# Designing a minibinder against a glutaredoxin family protein

The target is a glutaredoxin family protein from Pseudomonadota.

Target sequence: MIQLTLYGRAYCHLCDDMKVALEPFRRDFSFVLHEVDVDSDPVLEGRFGERVPVLLAGTPQTPSEAARELCHYFLDAPAVQAWLAAQTVSD

Starting binder sequence: NMLEEIMELLTALTVALYQMMAKLRELIQKTSSSRKIEKYREMIRILRKMVDIANELYSMVKELAEQ

In silico complex, binder last:
Amino acid sequence: MIQLTLYGRAYCHLCDDMKVALEPFRRDFSFVLHEVDVDSDPVLEGRFGERVPVLLAGTPQTPSEAARELCHYFLDAPAVQAWLAAQTVSD
Amino acid sequence: NMLEEIMELLTALTVALYQMMAKLRELIQKTSSSRKIEKYREMIRILRKMVDIANELYSMVKELAEQ
Repeated sequence: MIQLTLYGRAYCHLCDDMKVALEPFRRDFSFVLHEVDVDSDPVLEGRFGERVPVLLAGTPQTPSEAARELCHYFLDAPAVQAWLAAQTVSD
Repeated sequence: NMLEEIMELLTALTVALYQMMAKLRELIQKTSSSRKIEKYREMIRILRKMVDIANELYSMVKELAEQ
């Protein structure tokens, strides 16, 4: 099951817009979206707080060196499409 | 239409506010004066309030655009 993480915050139209833009991809891809509130953890707020929303490959537990950022502020549809397609051809 | 243009301007404003906060955090890392650091942190708090206000305005404009 493909895993994605969205770092965002409450009352954030950019965050809402990214979630909406991501929904059409569910027609062709099966994935779990982990939503994480950056204000719940000072470390997350320091790392992502001025960049939300941030969409990363993997779960929230993925180490930062292994985490691939797909886009931030706005959904990058070509980047997300390419990455999702690459996950479905493995094995 | 004008409501969509206002929403686009609010989006650009929100990104600009976040970018200003990020630059102030860089300044904090490069500054040894605790007085300046406290001032930069206060500016970040003010900018975060401006982001919250911009999100509120965006929601209001979006509701009107959907009528």

All structures and binding effects here are predicted from computed models, not measured.

## The target's His13 and Arg9 regions

Binder Asn55, on helix 2, hydrogen-bonds to the backbone of target Tyr11 and His13. In which direction does N55D push binding? Nowhere; predicted binding stays put, and the starting design remains the running best. Asp55 lies against target Cys12 and His13 and trades the Tyr11 bond for one to the His13 side chain, apparently an even exchange.

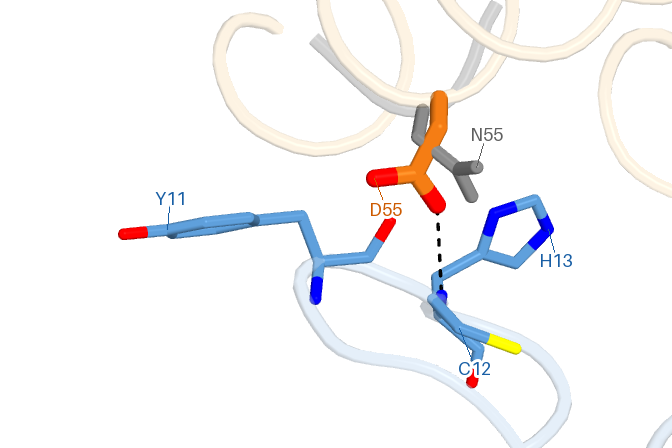
N55D, with the old side chain gray, the new one orange, and target Tyr11, Cys12 and His13 blue. Dashes in these pictures mark polar contacts in a single prediction; some don't hold up in repeat predictions, and the text doesn't count them.

Binder Tyr18 hydrogen-bonds to target Arg9 and rests on Glu50, Val52 and Tyr73. Binder Gln19 grazes that tyrosine, while binder Arg48 lies against target Arg9 and pairs with Asp39. Would Y18T+Q19E+R48V make a stronger or a weaker candidate? Far weaker, by prediction. The variant cannot be placed reliably, perhaps because threonine and valine are too short to replace the lost contacts.

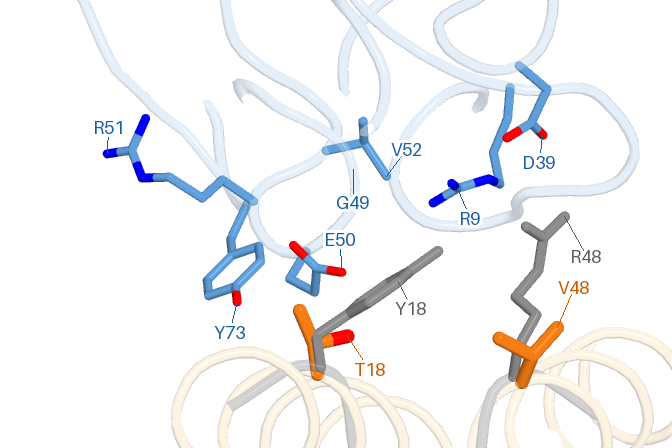
Y18T and R48V overlaid on the earlier pose, near target Arg9, Asp39, Glu50, Val52 and Tyr73.

Binder Leu9 and Ile44 have no lasting target contact, while Asn55 bonds to the target backbone. Is the binder improved by L9N+I44R+N55D? It appears so: the predicted gain is large, and this becomes the running best. Asn9 remains unengaged, Arg44 forms a salt bridge with target Glu50, and Asp55 bonds to target His13. Since N55D alone is neutral, Arg44 is a plausible contributor, though this step does not isolate it.

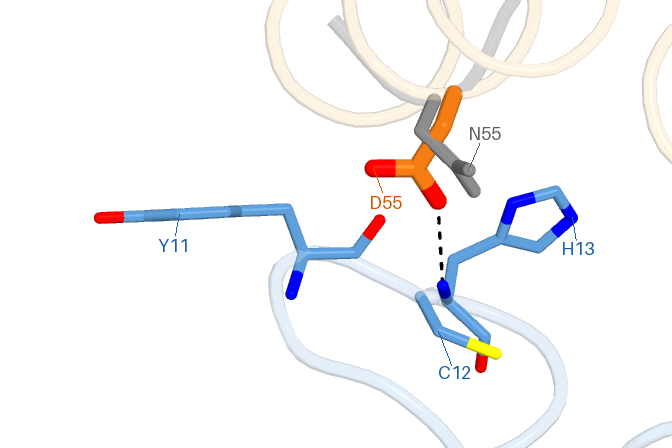
N55D beside target Tyr11, Cys12 and His13.

## Around target Glu50

Binder Arg25, on helix 1, touches target Gly46 and forms a salt bridge with Glu50. Suppose R25L were introduced: what would happen to binding? It is predicted to weaken. Leu25 only brushes Glu50, and a shorter, uncharged side chain probably cannot replace the attraction to that carboxylate.

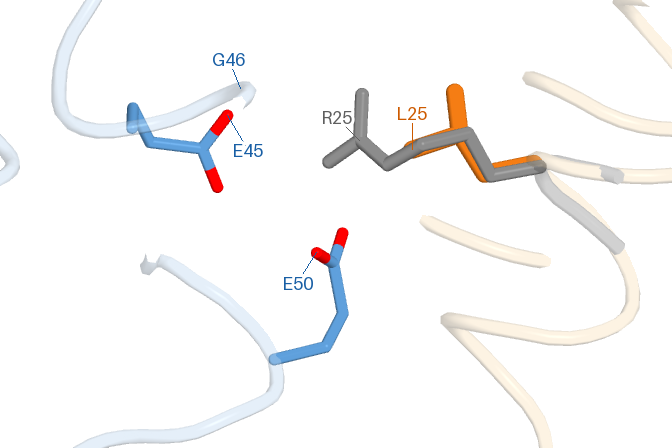
R25L with target Glu45, Gly46 and Glu50.

Binder Met21 rests against target Glu50. Is M21R likely to strengthen binding? No, the prediction is neutral, so Met21 stays. Arg21 forms salt bridges with target Glu45 and Glu50, but the cost of drawing charged groups out of water may cancel the benefit.

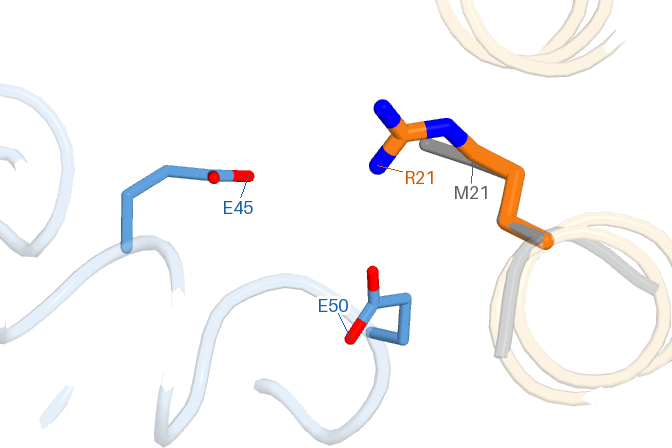
M21R with target Glu45 and Glu50.

Binder Thr11 hydrogen-bonds to target His13 and touches Phe74, while binder Tyr18 and Arg48 both meet target Arg9. Might T11Y+Y18A+R48N bind more poorly? Yes, far poorer binding is expected. No dependable binding mode emerges. Removing the ring at 18 could leave a gap, and adding one at 11 could cause crowding, but the effects cannot be separated.

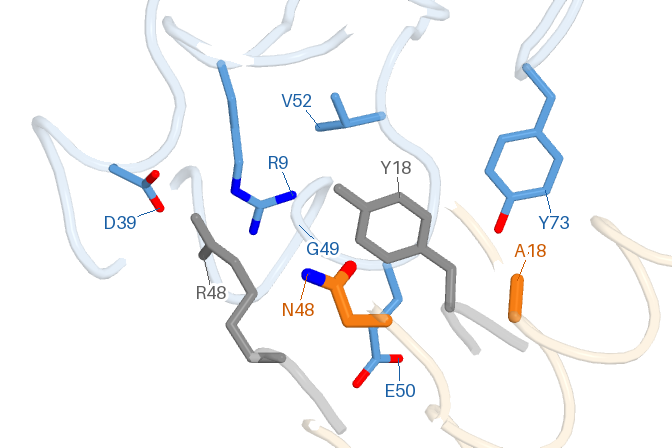
Y18A and R48N near target Arg9, Asp39, Glu50, Val52 and Tyr73.

Binder Gln19 now leans on target Tyr73, and binder Arg25 and Arg48 pair with target Glu50 and Asp39, respectively. Which way does Q19L+R25N+R48N move binding? Sharply downward, in the prediction. The binder's position becomes uncertain even with Tyr18 intact, possibly because short, neutral asparagines cannot stand in for the arginines.

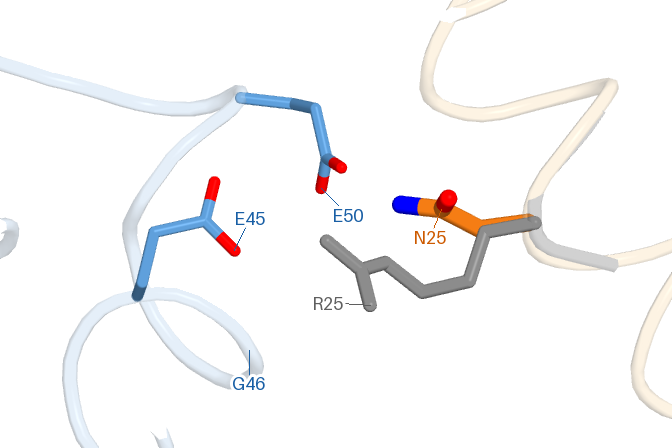
R25N superimposed on the earlier pose, with target Glu45, Gly46 and Glu50.

Binder Ala22 just reaches target Glu50, binder Arg48 pairs with target Asp39, and binder Tyr58 touches target His13 and hydrogen-bonds to Asp17. Would A22L+R48E+Y58F be a stronger or a weaker candidate? Weaker, the model suggests. Leu22 gains contact with target Glu50 and Arg51, but Glu48 disengages, and Phe58 keeps only the His13 contact. The reversed charge, the missing hydroxyl or both may outweigh the added packing.

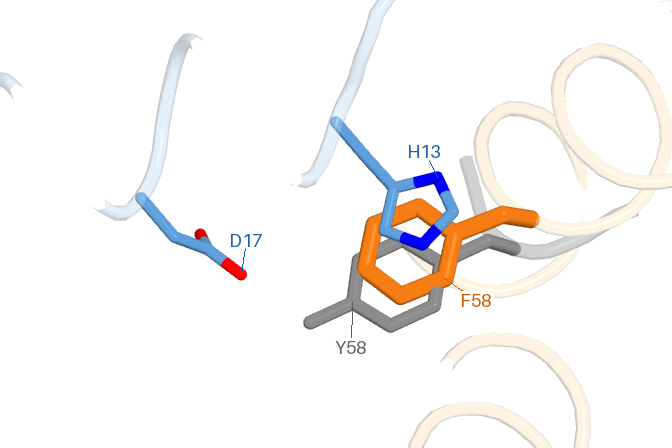
Y58F beside target His13 and Asp17.

Binder Arg44 forms a salt bridge with target Glu50. Does R44M improve the binder? It appears not; predicted binding hardly changes, and Arg44 is kept. Met44 lies against Glu50, suggesting that a long side chain can serve here without a charge.

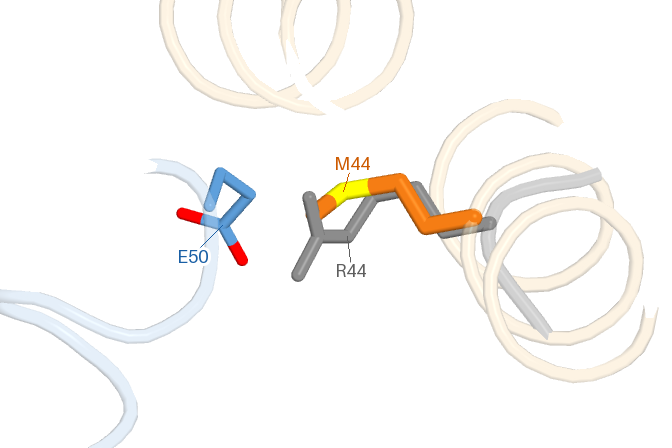
R44M next to target Glu50.

## Helix 2, from target Glu50 to His13

Binder Thr11 and Asp55 both hydrogen-bond to target His13, and binder Arg48 meets target Arg9 and Asp39. What would happen to binding with T11V+R48K+D55Y? It is predicted to weaken greatly. The model settles on no trustworthy arrangement. Lysine preserves the charge at 48, but valine lacks threonine's hydroxyl and tyrosine may be too bulky at 55; any of these mutations could contribute.

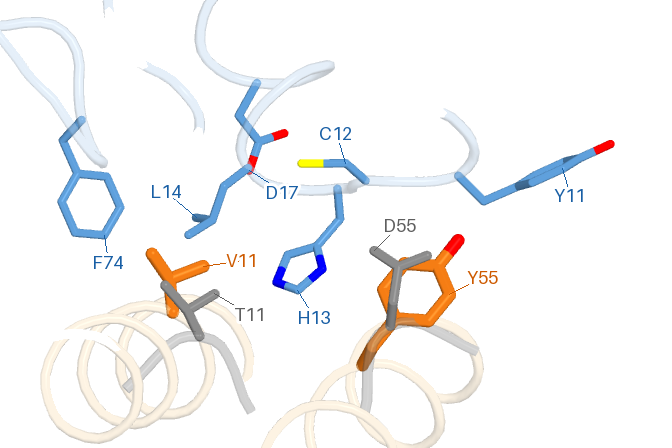
T11V and D55Y near target Tyr11, Cys12, His13 and Phe74.

Binder Arg44 still pairs with target Glu50. Is R44I, which restores the starting residue, likely to strengthen binding? No, predicted binding weakens. Ile44 scarcely reaches Glu50. Since methionine is tolerated, the likely fault is isoleucine's shorter, branched shape more than its lack of charge.

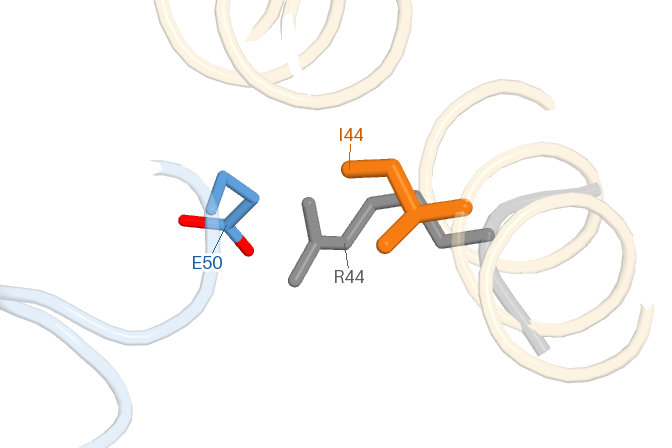
R44I next to target Glu50.

Binder Ala22 skims target Glu50, binder Arg25 pairs with it, and binder Asp55 contacts target Cys12 and His13. Might A22E+R25E+D55L bind more poorly? Yes, a steep decline is expected. There is no reliable complex to inspect, but the new glutamates would plausibly repel Glu50, and leucine's side chain cannot hydrogen-bond to His13.

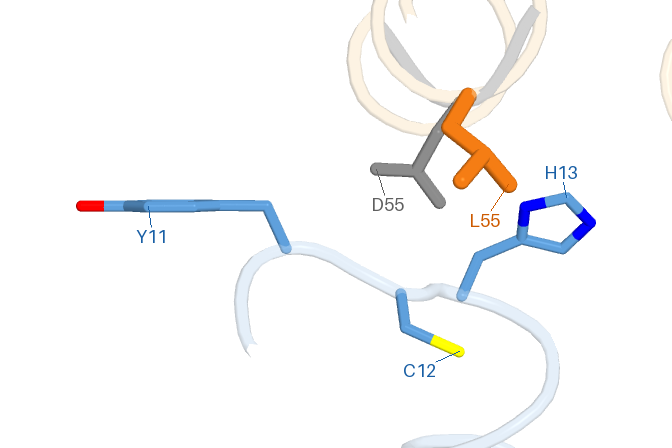
D55L overlaid on the earlier pose, with target Tyr11, Cys12 and His13.

Binder Tyr18 and Arg48 contact target Arg9, while binder Tyr58 meets target His13 and Asp17. In which direction does Y18N+R48L+Y58R push binding? Far downward, as computed. The variant has no convincing placement. Losing both aromatic rings along with Arg48 probably strips away too much contact surface.

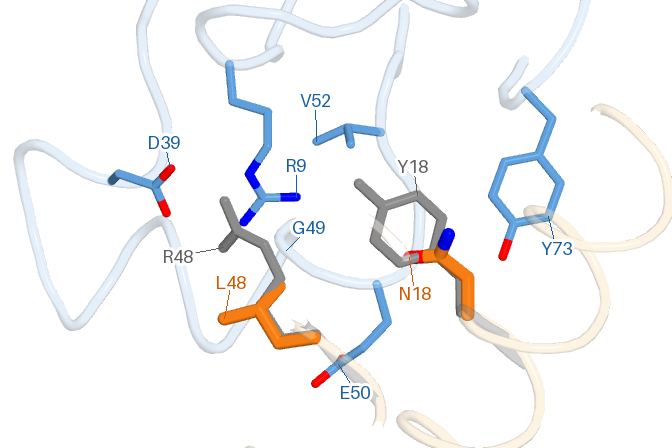
Y18N and R48L laid over the earlier pose, near target Arg9, Asp39, Glu50, Val52 and Tyr73.

Binder Asp55 touches target Cys12 and bonds to the backbone and side chain of His13. Would D55V make a stronger or a weaker candidate? Neither; it is predicted to be equivalent, and Asp55 stays. Val55 rests on target Tyr11 instead, so nonpolar packing may compensate for the hydrogen bonds. The salt bridge from binder Arg48 to target Asp39 also disappears, suggesting it is dispensable.

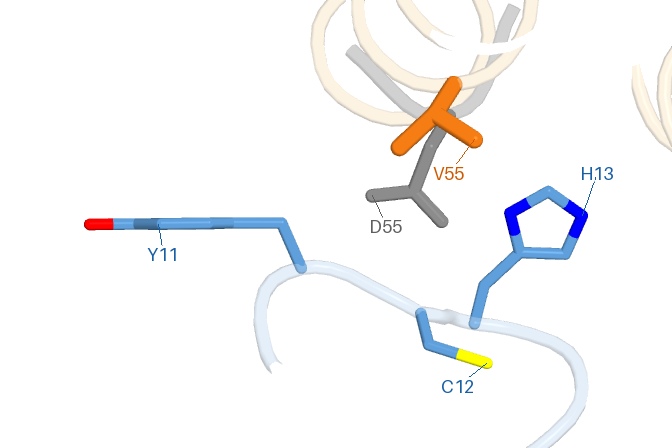
D55V with target Tyr11, Cys12 and His13.

Binder Arg25 and Arg44 pair with target Glu50, and binder Arg48 with target Asp39. Is the binder improved by R25S+R44Y+R48E? It appears not; predicted binding is much worse. The model cannot position it with confidence, perhaps because so much positive charge is removed opposite the target's acidic residues.

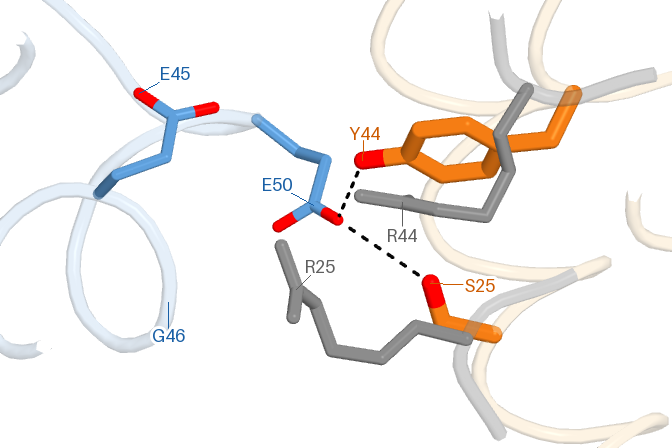
R25S and R44Y with target Glu45, Gly46 and Glu50.

Suppose D55P replaced the binder aspartate that bonds to target His13. What would happen to binding? It would be expected to weaken. Pro55 touches target Tyr11 and loses the His13 bonds, much as the tolerated valine does. The difference may lie in proline's backbone, which lacks an amide hydrogen and tends to distort helices.

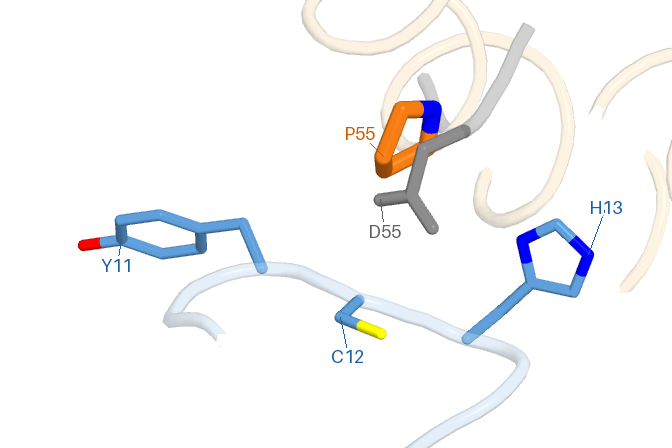
D55P beside target Tyr11, Cys12 and His13.

Binder Tyr18 sits against target Glu50, Val52 and Tyr73, while binder Asp55 and Tyr58 engage target His13. Is Y18E+D55S+Y58H likely to strengthen binding? No, a large loss is predicted. The bound arrangement is left unresolved. One possible cause is that Glu18 puts a negative charge near Glu50 where a ring used to fit.

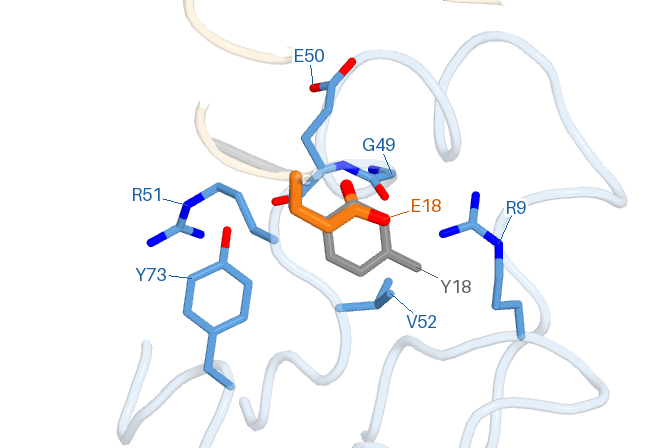
Y18E superimposed on the earlier pose, near target Arg9, Glu50, Val52 and Tyr73.

Binder Asp55 contacts target Cys12 and His13. Might D55E, which lengthens it by one carbon, make binding poorer? No; better binding is predicted, and this becomes the running best. Glu55 keeps the His13 hydrogen bonds and lies along target Tyr11, Cys12 and His13. Its extra reach seems to combine aspartate's bonding with valine's packing, although binder Thr14 loses touch with target His13 and Leu14.

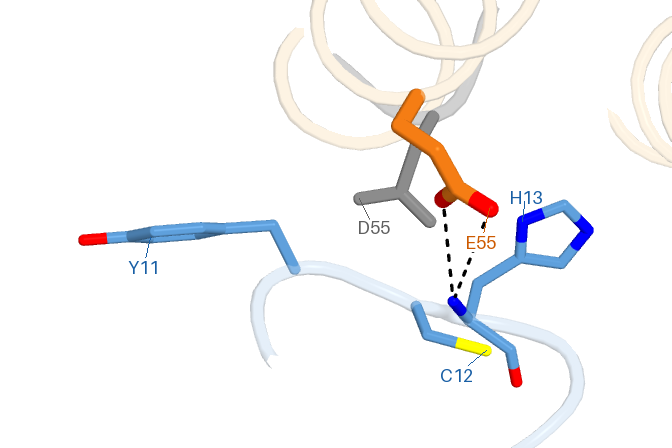
D55E with target Tyr11, Cys12 and His13.

Binder Arg41, on helix 2, makes no consistent target contact. Which way does R41E push binding? Neither way, by prediction, so Arg41 stays. Glu41 is equally unengaged, which probably explains why reversing the charge matters so little.

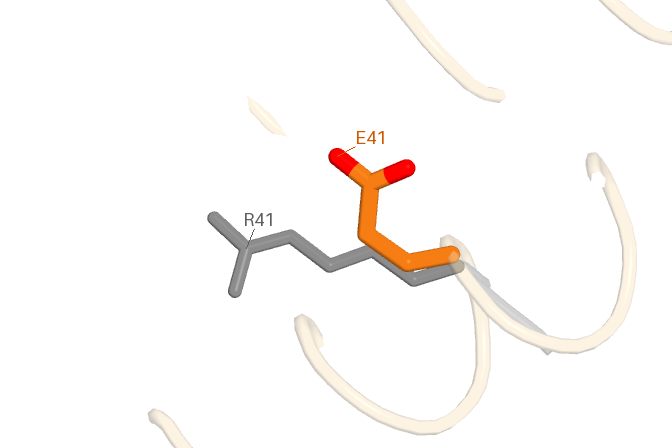
R41E, with no target residue near enough to be drawn.

## The whole interface

The best design overall carries L9N+I44R+N55E. Its interface is modelled with confidence, and it is predicted to bind far better than the start.

Final sequence: NMLEEIMENLTALTVALYQMMAKLRELIQKTSSSRKIEKYREMRRILRKMVDIAEELYSMVKELAEQ

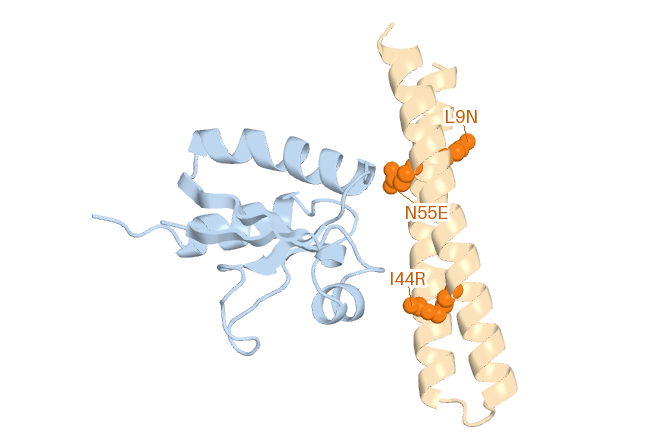
The final complex, with the target pale blue, the binder pale orange and the side chains that differ from the start as orange spheres.

The predictions favor long binder side chains around target Glu50: arginine over leucine at 25, and arginine or methionine over isoleucine at 44. Another arginine at 21 adds no clear benefit. Against target Tyr11, Cys12 and His13, they favor glutamate at binder position 55, which both packs and accepts hydrogen bonds.

They also favor keeping binder Tyr18 against target Arg9, Glu50, Val52 and Tyr73, binder Arg48 beside target Arg9, and binder Thr11 and Tyr58 at target His13. That evidence is less direct, because these residues are mutated only in combinations. The changes to avoid are proline at 55, shorter nonpolar residues at 25 or 44, and combinations that remove Tyr18 or Arg48 or place acidic side chains opposite target Glu50.